Nanobody substitutions against ThiS

The site on ThiS, a thiamine biosynthesis protein from Verrucomicrobiota, posed a problem of mixed chemistry. Acidic side chains lay among leucines, a tryptophan and exposed backbone, so a binder had to cover nonpolar surface while accommodating charges and hydrogen-bonding groups. All structures and binding outcomes here were computed, and none was measured.

Target sequence: MNISLNDEPHEIAEGMKLKDFLVKLDLDDFNGWAIAINENVIPRDTFHAVVLHEGDKLLLIQATQGG

Starting nanobody, the first parent sequence: QVQLQESGGGLVQAGGSLRLSCAASGITISKYNAAWYRQTPGKQRERIAIIRYFGFTNYVDSVKGRFTISRDDAKNTMYLQMNSLIPEDTAVYYCNLRDVLTDDDESFWGRGTQVTVSS

Structure prediction before any mutation:
């Protein structure tokens, strides 16, 4: 299935969870990061339960002390 | 055919600096998660620095503040600036590109370059 991260297309496995997608990106430490799906910010404590769907638009936002 | 060519390794005294380069051909480095790994004899290869295709970086604690990963997209080249070297940094250093845009999860590796830090 196809999703986007910061407007970059990704082809991923059907039914992939948000946590598994972030681990695939080597993003297993979320201190300093936020993520939105279809303009809705996702709370960190829900990442393990969020399932990605065809056409989801993800936005990864670095916090101000990232760098 | 993808080729990754490391350079800049060698012998350096403790406290010295080296800059490693990984020049890529047949592949666009900025479309991949790019990383430096190192390996000492008898140990598993360790990822020490990463620059993701969207520009975010991370380092292992043992090199944080001493090493800097960077990328020059115009030269299709990744770098590792290594400062304040210690004998424990002695290893073979590998560059790695990992495809994170597709379901294939494909990786490409360089041949490695030796770094030796004398006390």
């Amino acid at each position: 299935m196809n999703i986007s991260l910061n407007d970059e297309p990704h082809e991923i496995a059907e039914g992939m969870k948000l946590k598994d997608f972030l681990v695939k990106l080597d993003l297993d430490d979320f201190n300093g990061w936020a993520i939105a799906i279809n303009e809705n910010v996702i709370p960190r404590d829900t990442f393990h339960a969020v399932v990605l769907h065809e056409g989801d638009k993800l936005l990864l936002i670095q916090a101000t002390q990232g760098g | 055919q993808v080729q990754l060519q490391e350079s800049g390794g060698g012998l350096v005294q403790a406290g010295g600096s080296l800059r490693l380069s990984c020049a890529a051909s047949g592949i666009t480095i900025s479309k991949y998660n790019a990383a430096w790994y190192r390996q000492t004899p008898g140990k598993q290869r360790e990822r020490i620095a990463i620059i993701r295709y969207f520009g975010f970086t991370n380092y292992v604690d043992s090199v944080k503040g001493r090493f800097t990963i960077s990328r020059d997209d115009a030269k299709n080249t990744m770098y590792l600036q290594m400062n304040s070297l210690i004998p424990e940094d002695t290893a073979v250093y590998y560059c790695n590109l990992r495809d994170v845009l597709t379901d294939d999860d494909e990786s490409f590796w360089g041949r490695g370059t030796q770094v030796t830090v004398s006390s």

Each variant was compared with the parent sequence, meaning the best design up to that point. All substitutions were in the nanobody, and numbering runs sequentially along each chain rather than following an antibody scheme.

1. R52S and F56H changed CDR2 together. R52 had hydrogen-bonded to the backbone of target L25 and D26 and lain against L27 and W33, while F56 had covered target W33, L60 and Q62. Predicted affinity fell sharply, and no reliable complex emerged. Lost side-chain bulk may have mattered, but the two effects could not be separated.

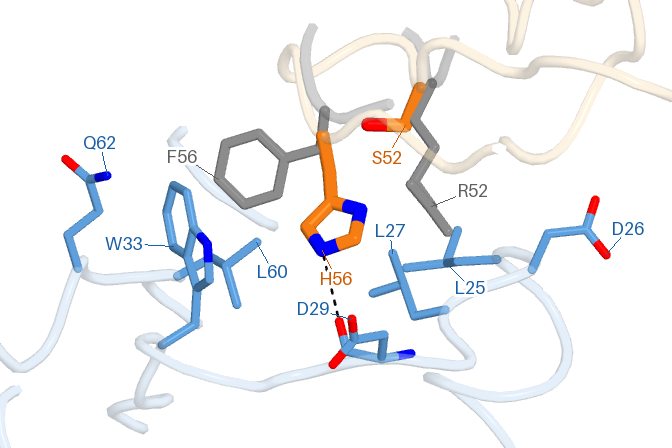
R52S and F56H near target L25, D26, L27, W33, L60 and Q62, with old side chains gray, new ones orange and target residues blue. These views use one predicted model apiece and draw its polar contacts as dashes; a bond that most other predictions lack is treated as absent in the text.

2. Y53Q replaced a CDR2 tyrosine that rested against target E8 and H10 and hydrogen-bonded to H10. The variant was a much poorer predicted binder and could not be placed with confidence. Glutamine can form hydrogen bonds, so the missing aromatic face was a plausible cause.

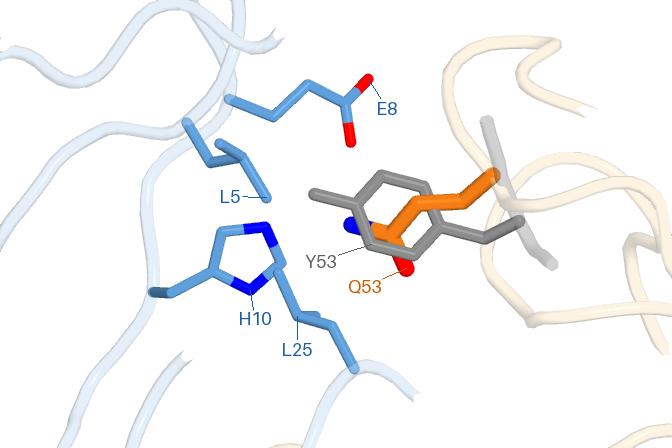
Y53Q with target L5, E8, H10 and L25.

3. D103E lengthened a CDR3 residue that touched target A13 and formed a backbone hydrogen bond with E11. Predicted binding was essentially unchanged, and the parent sequence was retained. E103 kept that bond and lay against target E11 and I12, but its negative charge near E11 may have offset the added contact.

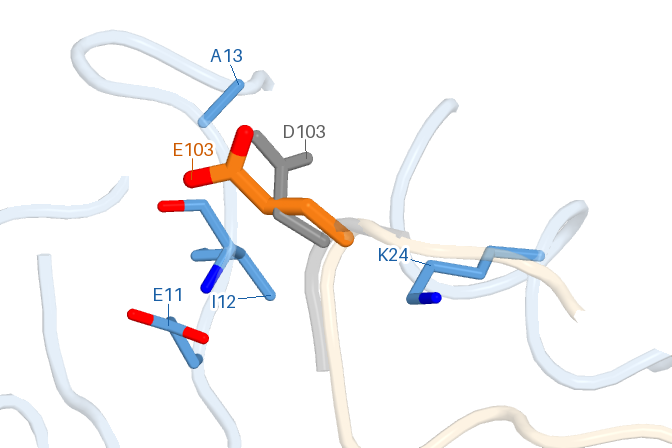
D103E with target E11, I12, A13 and K24.

4. R98Y exchanged a CDR3 arginine that formed a salt bridge with target D26 and a hydrogen bond to the K24 backbone. The variant was predicted to bind worse, with its position on the target uncertain. Neutral tyrosine presumably could not replace the positive partner of D26.

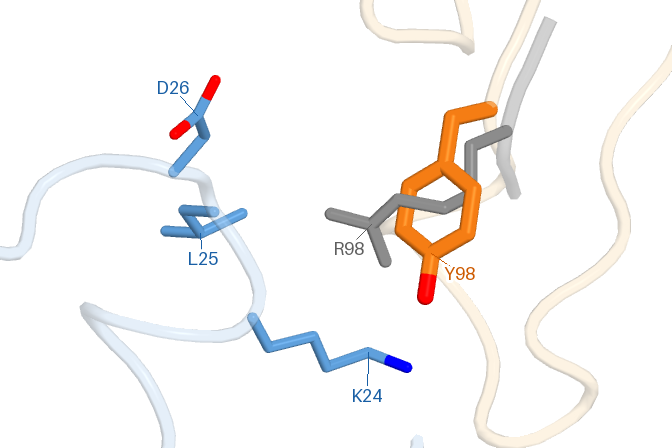
R98Y with target K24, L25 and D26.

5. L101P altered a CDR3 leucine that contacted target E8 and H10 and bonded backbone to backbone with E11. It underperformed badly in silico and gave no dependable binding geometry. Proline lacks an amide hydrogen and restricts the backbone, either of which could have disrupted the pairing with E11.

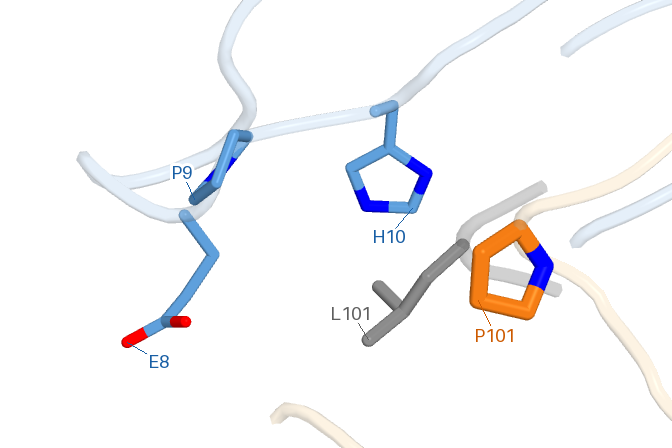
L101P with target E8, P9 and H10.

6. F56D put a carboxylate in place of the ring covering target W33, L60 and Q62. Predicted affinity held about level, so the parent sequence stayed. D56 touched only W33, while nanobody D103 gained contact with target I12. The ring had apparently contributed less than its contacts suggested.

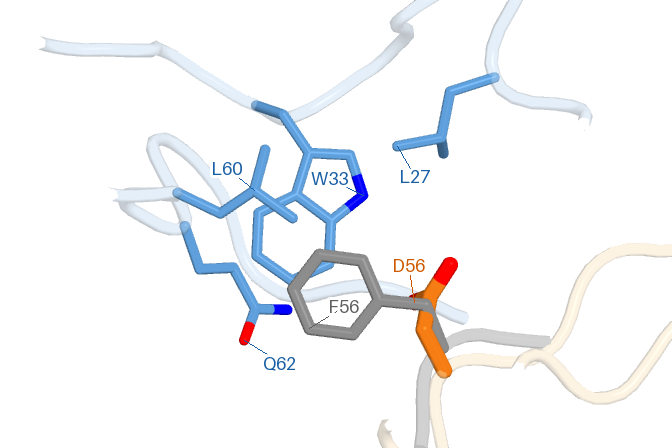
F56D with target L27, W33, L60 and Q62.

7. L101R introduced a positive charge where leucine met target E8, H10 and the E11 backbone. Predicted affinity rose, and this became the parent sequence. R101 preserved those contacts and added a salt bridge with E8, the likely source of the gain. Nanobody F54 also reached target L25.

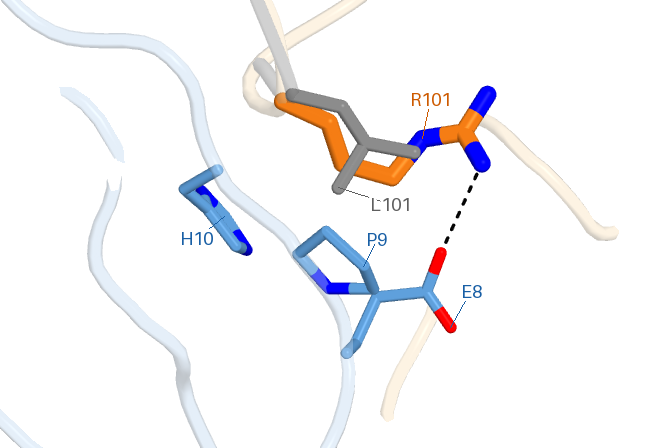
L101R with target E8, P9 and H10.

8. Y53I and D103P were combined, changing the tyrosine on target E8 and H10 and the aspartate paired with the E11 backbone. The variant was predicted to bind far worse, and its pose was unresolved. Either losing the ring or constraining the backbone with proline could have been responsible.

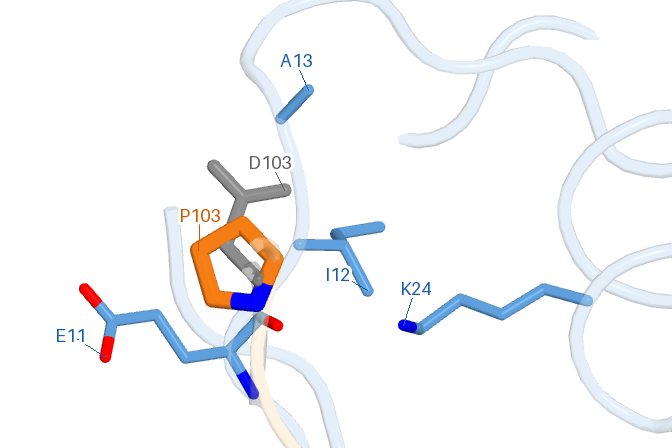
D103P with target E11, I12, A13 and K24.

9. Y53T placed a small hydroxyl-bearing residue where tyrosine contacted target E8 and H10. Predicted affinity dropped steeply, again without a trustworthy complex. Together with Y53Q, this suggested that polarity alone could not replace the reach and flat surface of tyrosine.

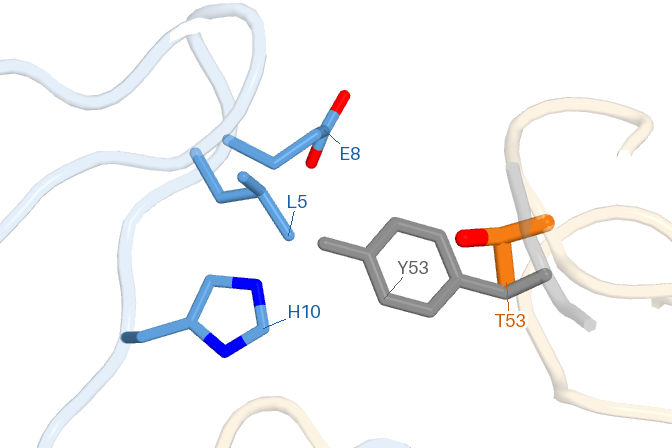
Y53T with target L5, E8 and H10.

10. D103I made the residue paired with the target E11 backbone nonpolar. It outperformed the parent sequence in silico and replaced it. I103 kept the backbone bond and settled against target E11 and I12. Glutamate had made similar contacts without benefit, so providing them without a negative charge probably made the difference.

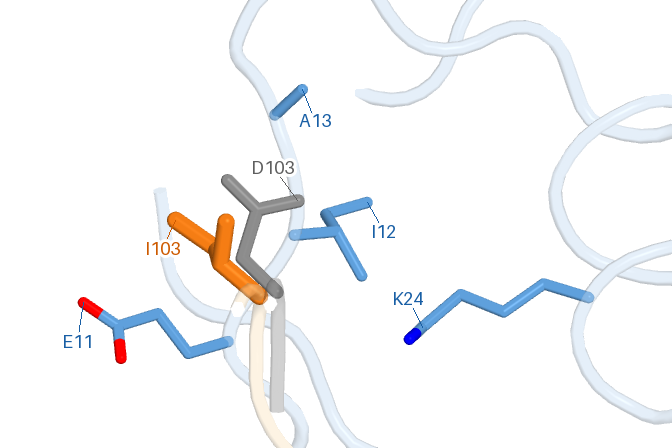
D103I with target E11, I12, A13 and K24.

11. F56G removed the side chain then lying on target W33 and L60. The variant was a better predicted binder and was carried forward. G56 only grazed W33, but nanobody F54 now contacted that tryptophan, while R52 lost its bond to the target L25 backbone. Extra room or flexibility may have let CDR2 settle more favorably.

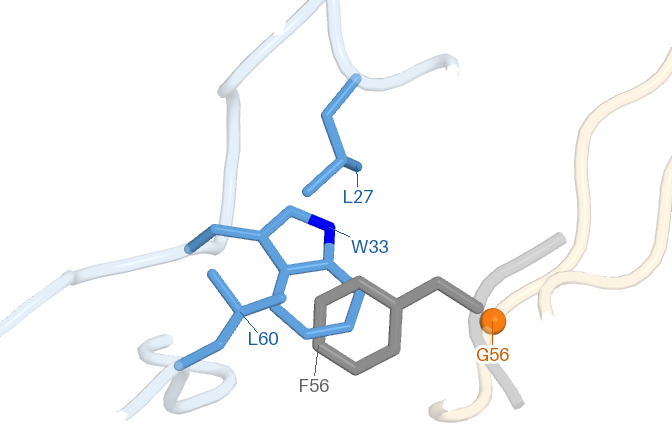
F56G with target L27, W33 and L60.

12. R101L restored leucine where arginine contacted target E8, H10 and the E11 backbone. This reversion was predicted to bind much worse. L101 still touched the same residues, but the E8 salt bridge disappeared, as did one between nanobody D105 and target K24. The arginine may therefore have helped position CDR3 as well as pairing with E8.

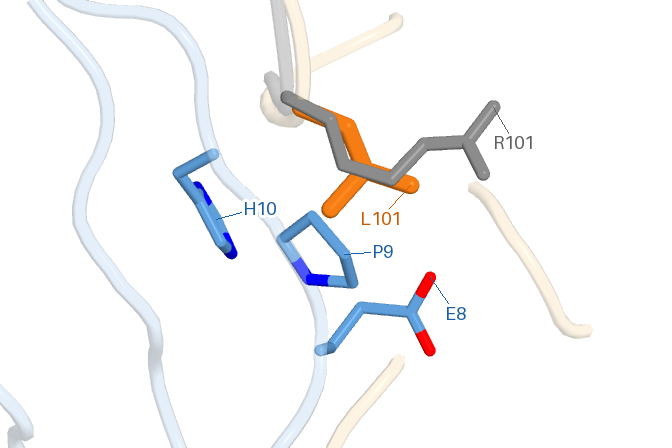
R101L with target E8, P9 and H10.

13. D99N neutralized a CDR3 residue with no persistent target contact. It performed about equally in silico and was not adopted. N99 likewise made no stable contact. Nanobody V100 and D105 each lost an interaction with target K24, with no evident net cost.

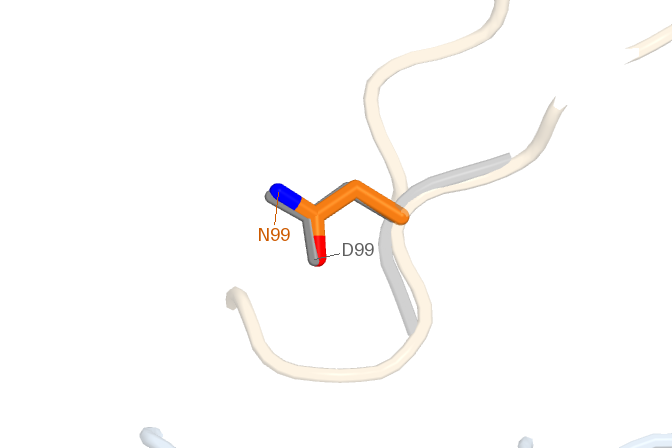
D99N, with no target residue close enough to be drawn.

14. R52F and R98K changed two arginines around target D26. R52 had bonded to its backbone and touched D26 and L27, while R98 had paired with its carboxylate and the target K24 backbone. Predicted affinity increased, and both substitutions entered the parent sequence. F52 lay across target D26, L27 and W33, and K98 kept the arginine's interactions. Nanobody R47 gained a salt bridge with target D28, although nanobody N33 lost its bond to D26. An aromatic cover beside a preserved positive charge plausibly suited this patch, but neither substitution could be credited alone.

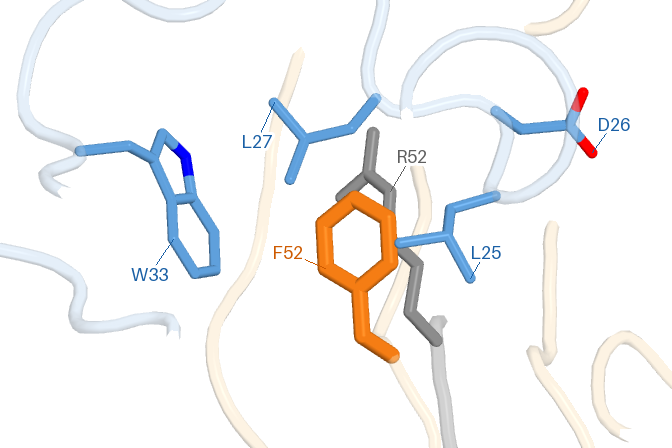
R52F with target L25, D26, L27 and W33.

15. I50F enlarged a CDR2 residue that only brushed target L25 and D26. The result was a far poorer predicted binder. F50 contacted D26, but nanobody F54, T57 and N58 lost interactions with target N6, Q62 and D29, respectively. The ring probably displaced the rest of the loop.

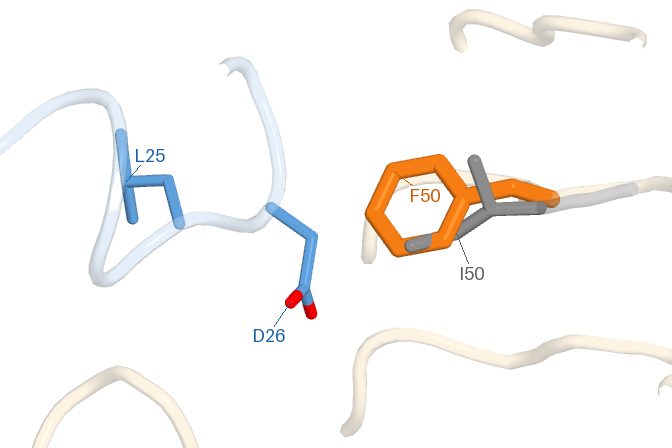
I50F with target L25 and D26.

16. G55W added a large ring at a CDR2 position that had scarcely reached target W33. It underperformed by a wide margin in silico. W55 met target L60, I61 and Q62, and other contacts formed with target F30. However, nanobody F52 left target W33, F54 left N6, and R47 lost its bridge to D28. The added bulk seemed to force a less favorable fit.

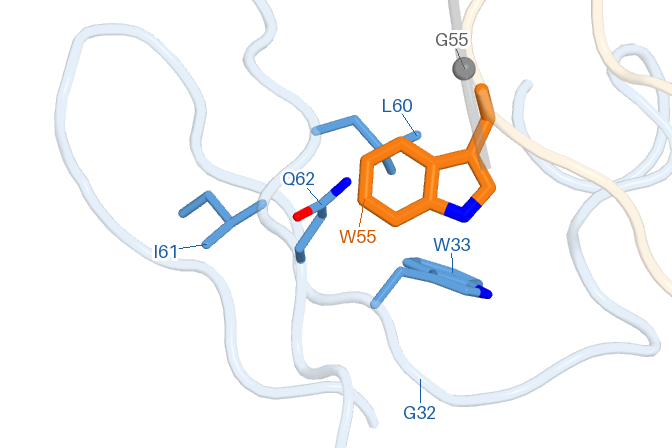
G55W with target G32, W33, L60, I61 and Q62.

17. F52Y and G56Q modified the ring on target D26, L27 and W33 and the glycine marginally touching W33 and Q62. Predicted affinity fell heavily. Y52 bonded to the D26 backbone but left W33, which Q56 now touched. Nanobody N58 lost its hydrogen bond to target W33, and F54 its contact with N6. Crowding around the tryptophan was a possible cause, though neither substitution was isolated.

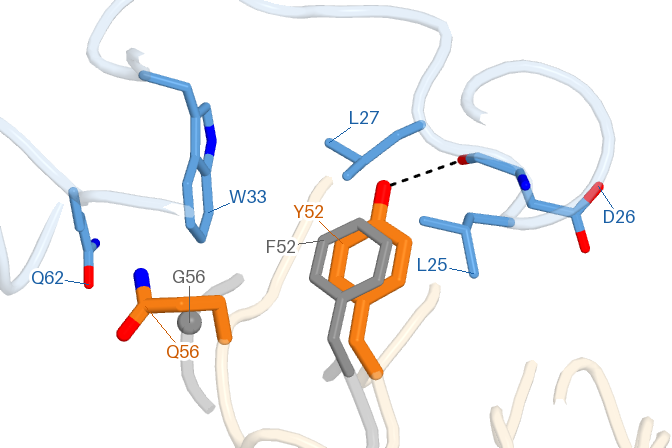
F52Y and G56Q with target L25, D26, L27, W33 and Q62.

The best design overall was variant 14, carrying R52F, F56G, R98K, L101R and D103I. Its interface was modelled with confidence, and it was predicted to bind far better than the starting nanobody.

Final sequence: QVQLQESGGGLVQAGGSLRLSCAASGITISKYNAAWYRQTPGKQRERIAIIFYFGGTNYVDSVKGRFTISRDDAKNTMYLQMNSLIPEDTAVYYCNLKDVRTIDDESFWGRGTQVTVSS

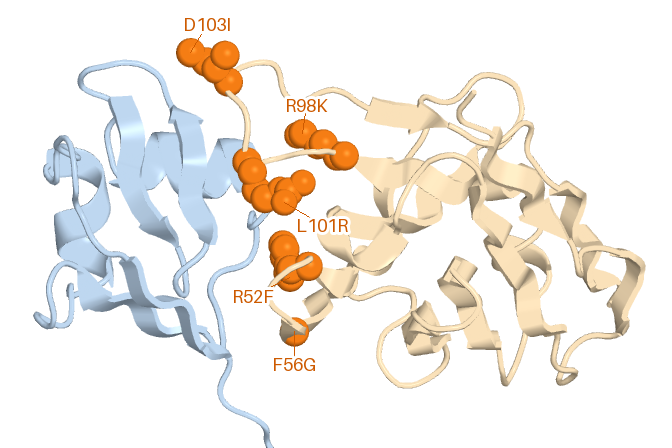
The whole final complex, with the target pale blue, the nanobody pale orange and side chains that differ from the start as orange spheres.

Against this target, the predictions favored positive side chains facing the acidic residues: arginine at nanobody 101 for target E8, and lysine or arginine at 98 for D26. In the final model, framework R47 and K64 extended that pattern to target D26, D28 and D29, and nanobody D105 paired with target K24, although these positions were never varied. CDR3 residues 100 to 103 supplied backbone hydrogen bonds to target H10, E11 and K24, with nonpolar isoleucine preferred over an acid at 103, beside target E11 and I12.

In CDR2, the predictions favored tyrosine at 53 against target E8 and H10, with phenylalanines at 52 and 54 covering the L5, L27, W33 and L60 patch and glycines at 55 and 56. They argued against replacing the ring at 53, removing the charge at 98 or 101, putting proline in the paired stretch of CDR3, and adding large rings at 50 or 55, where new contacts came at the expense of existing ones.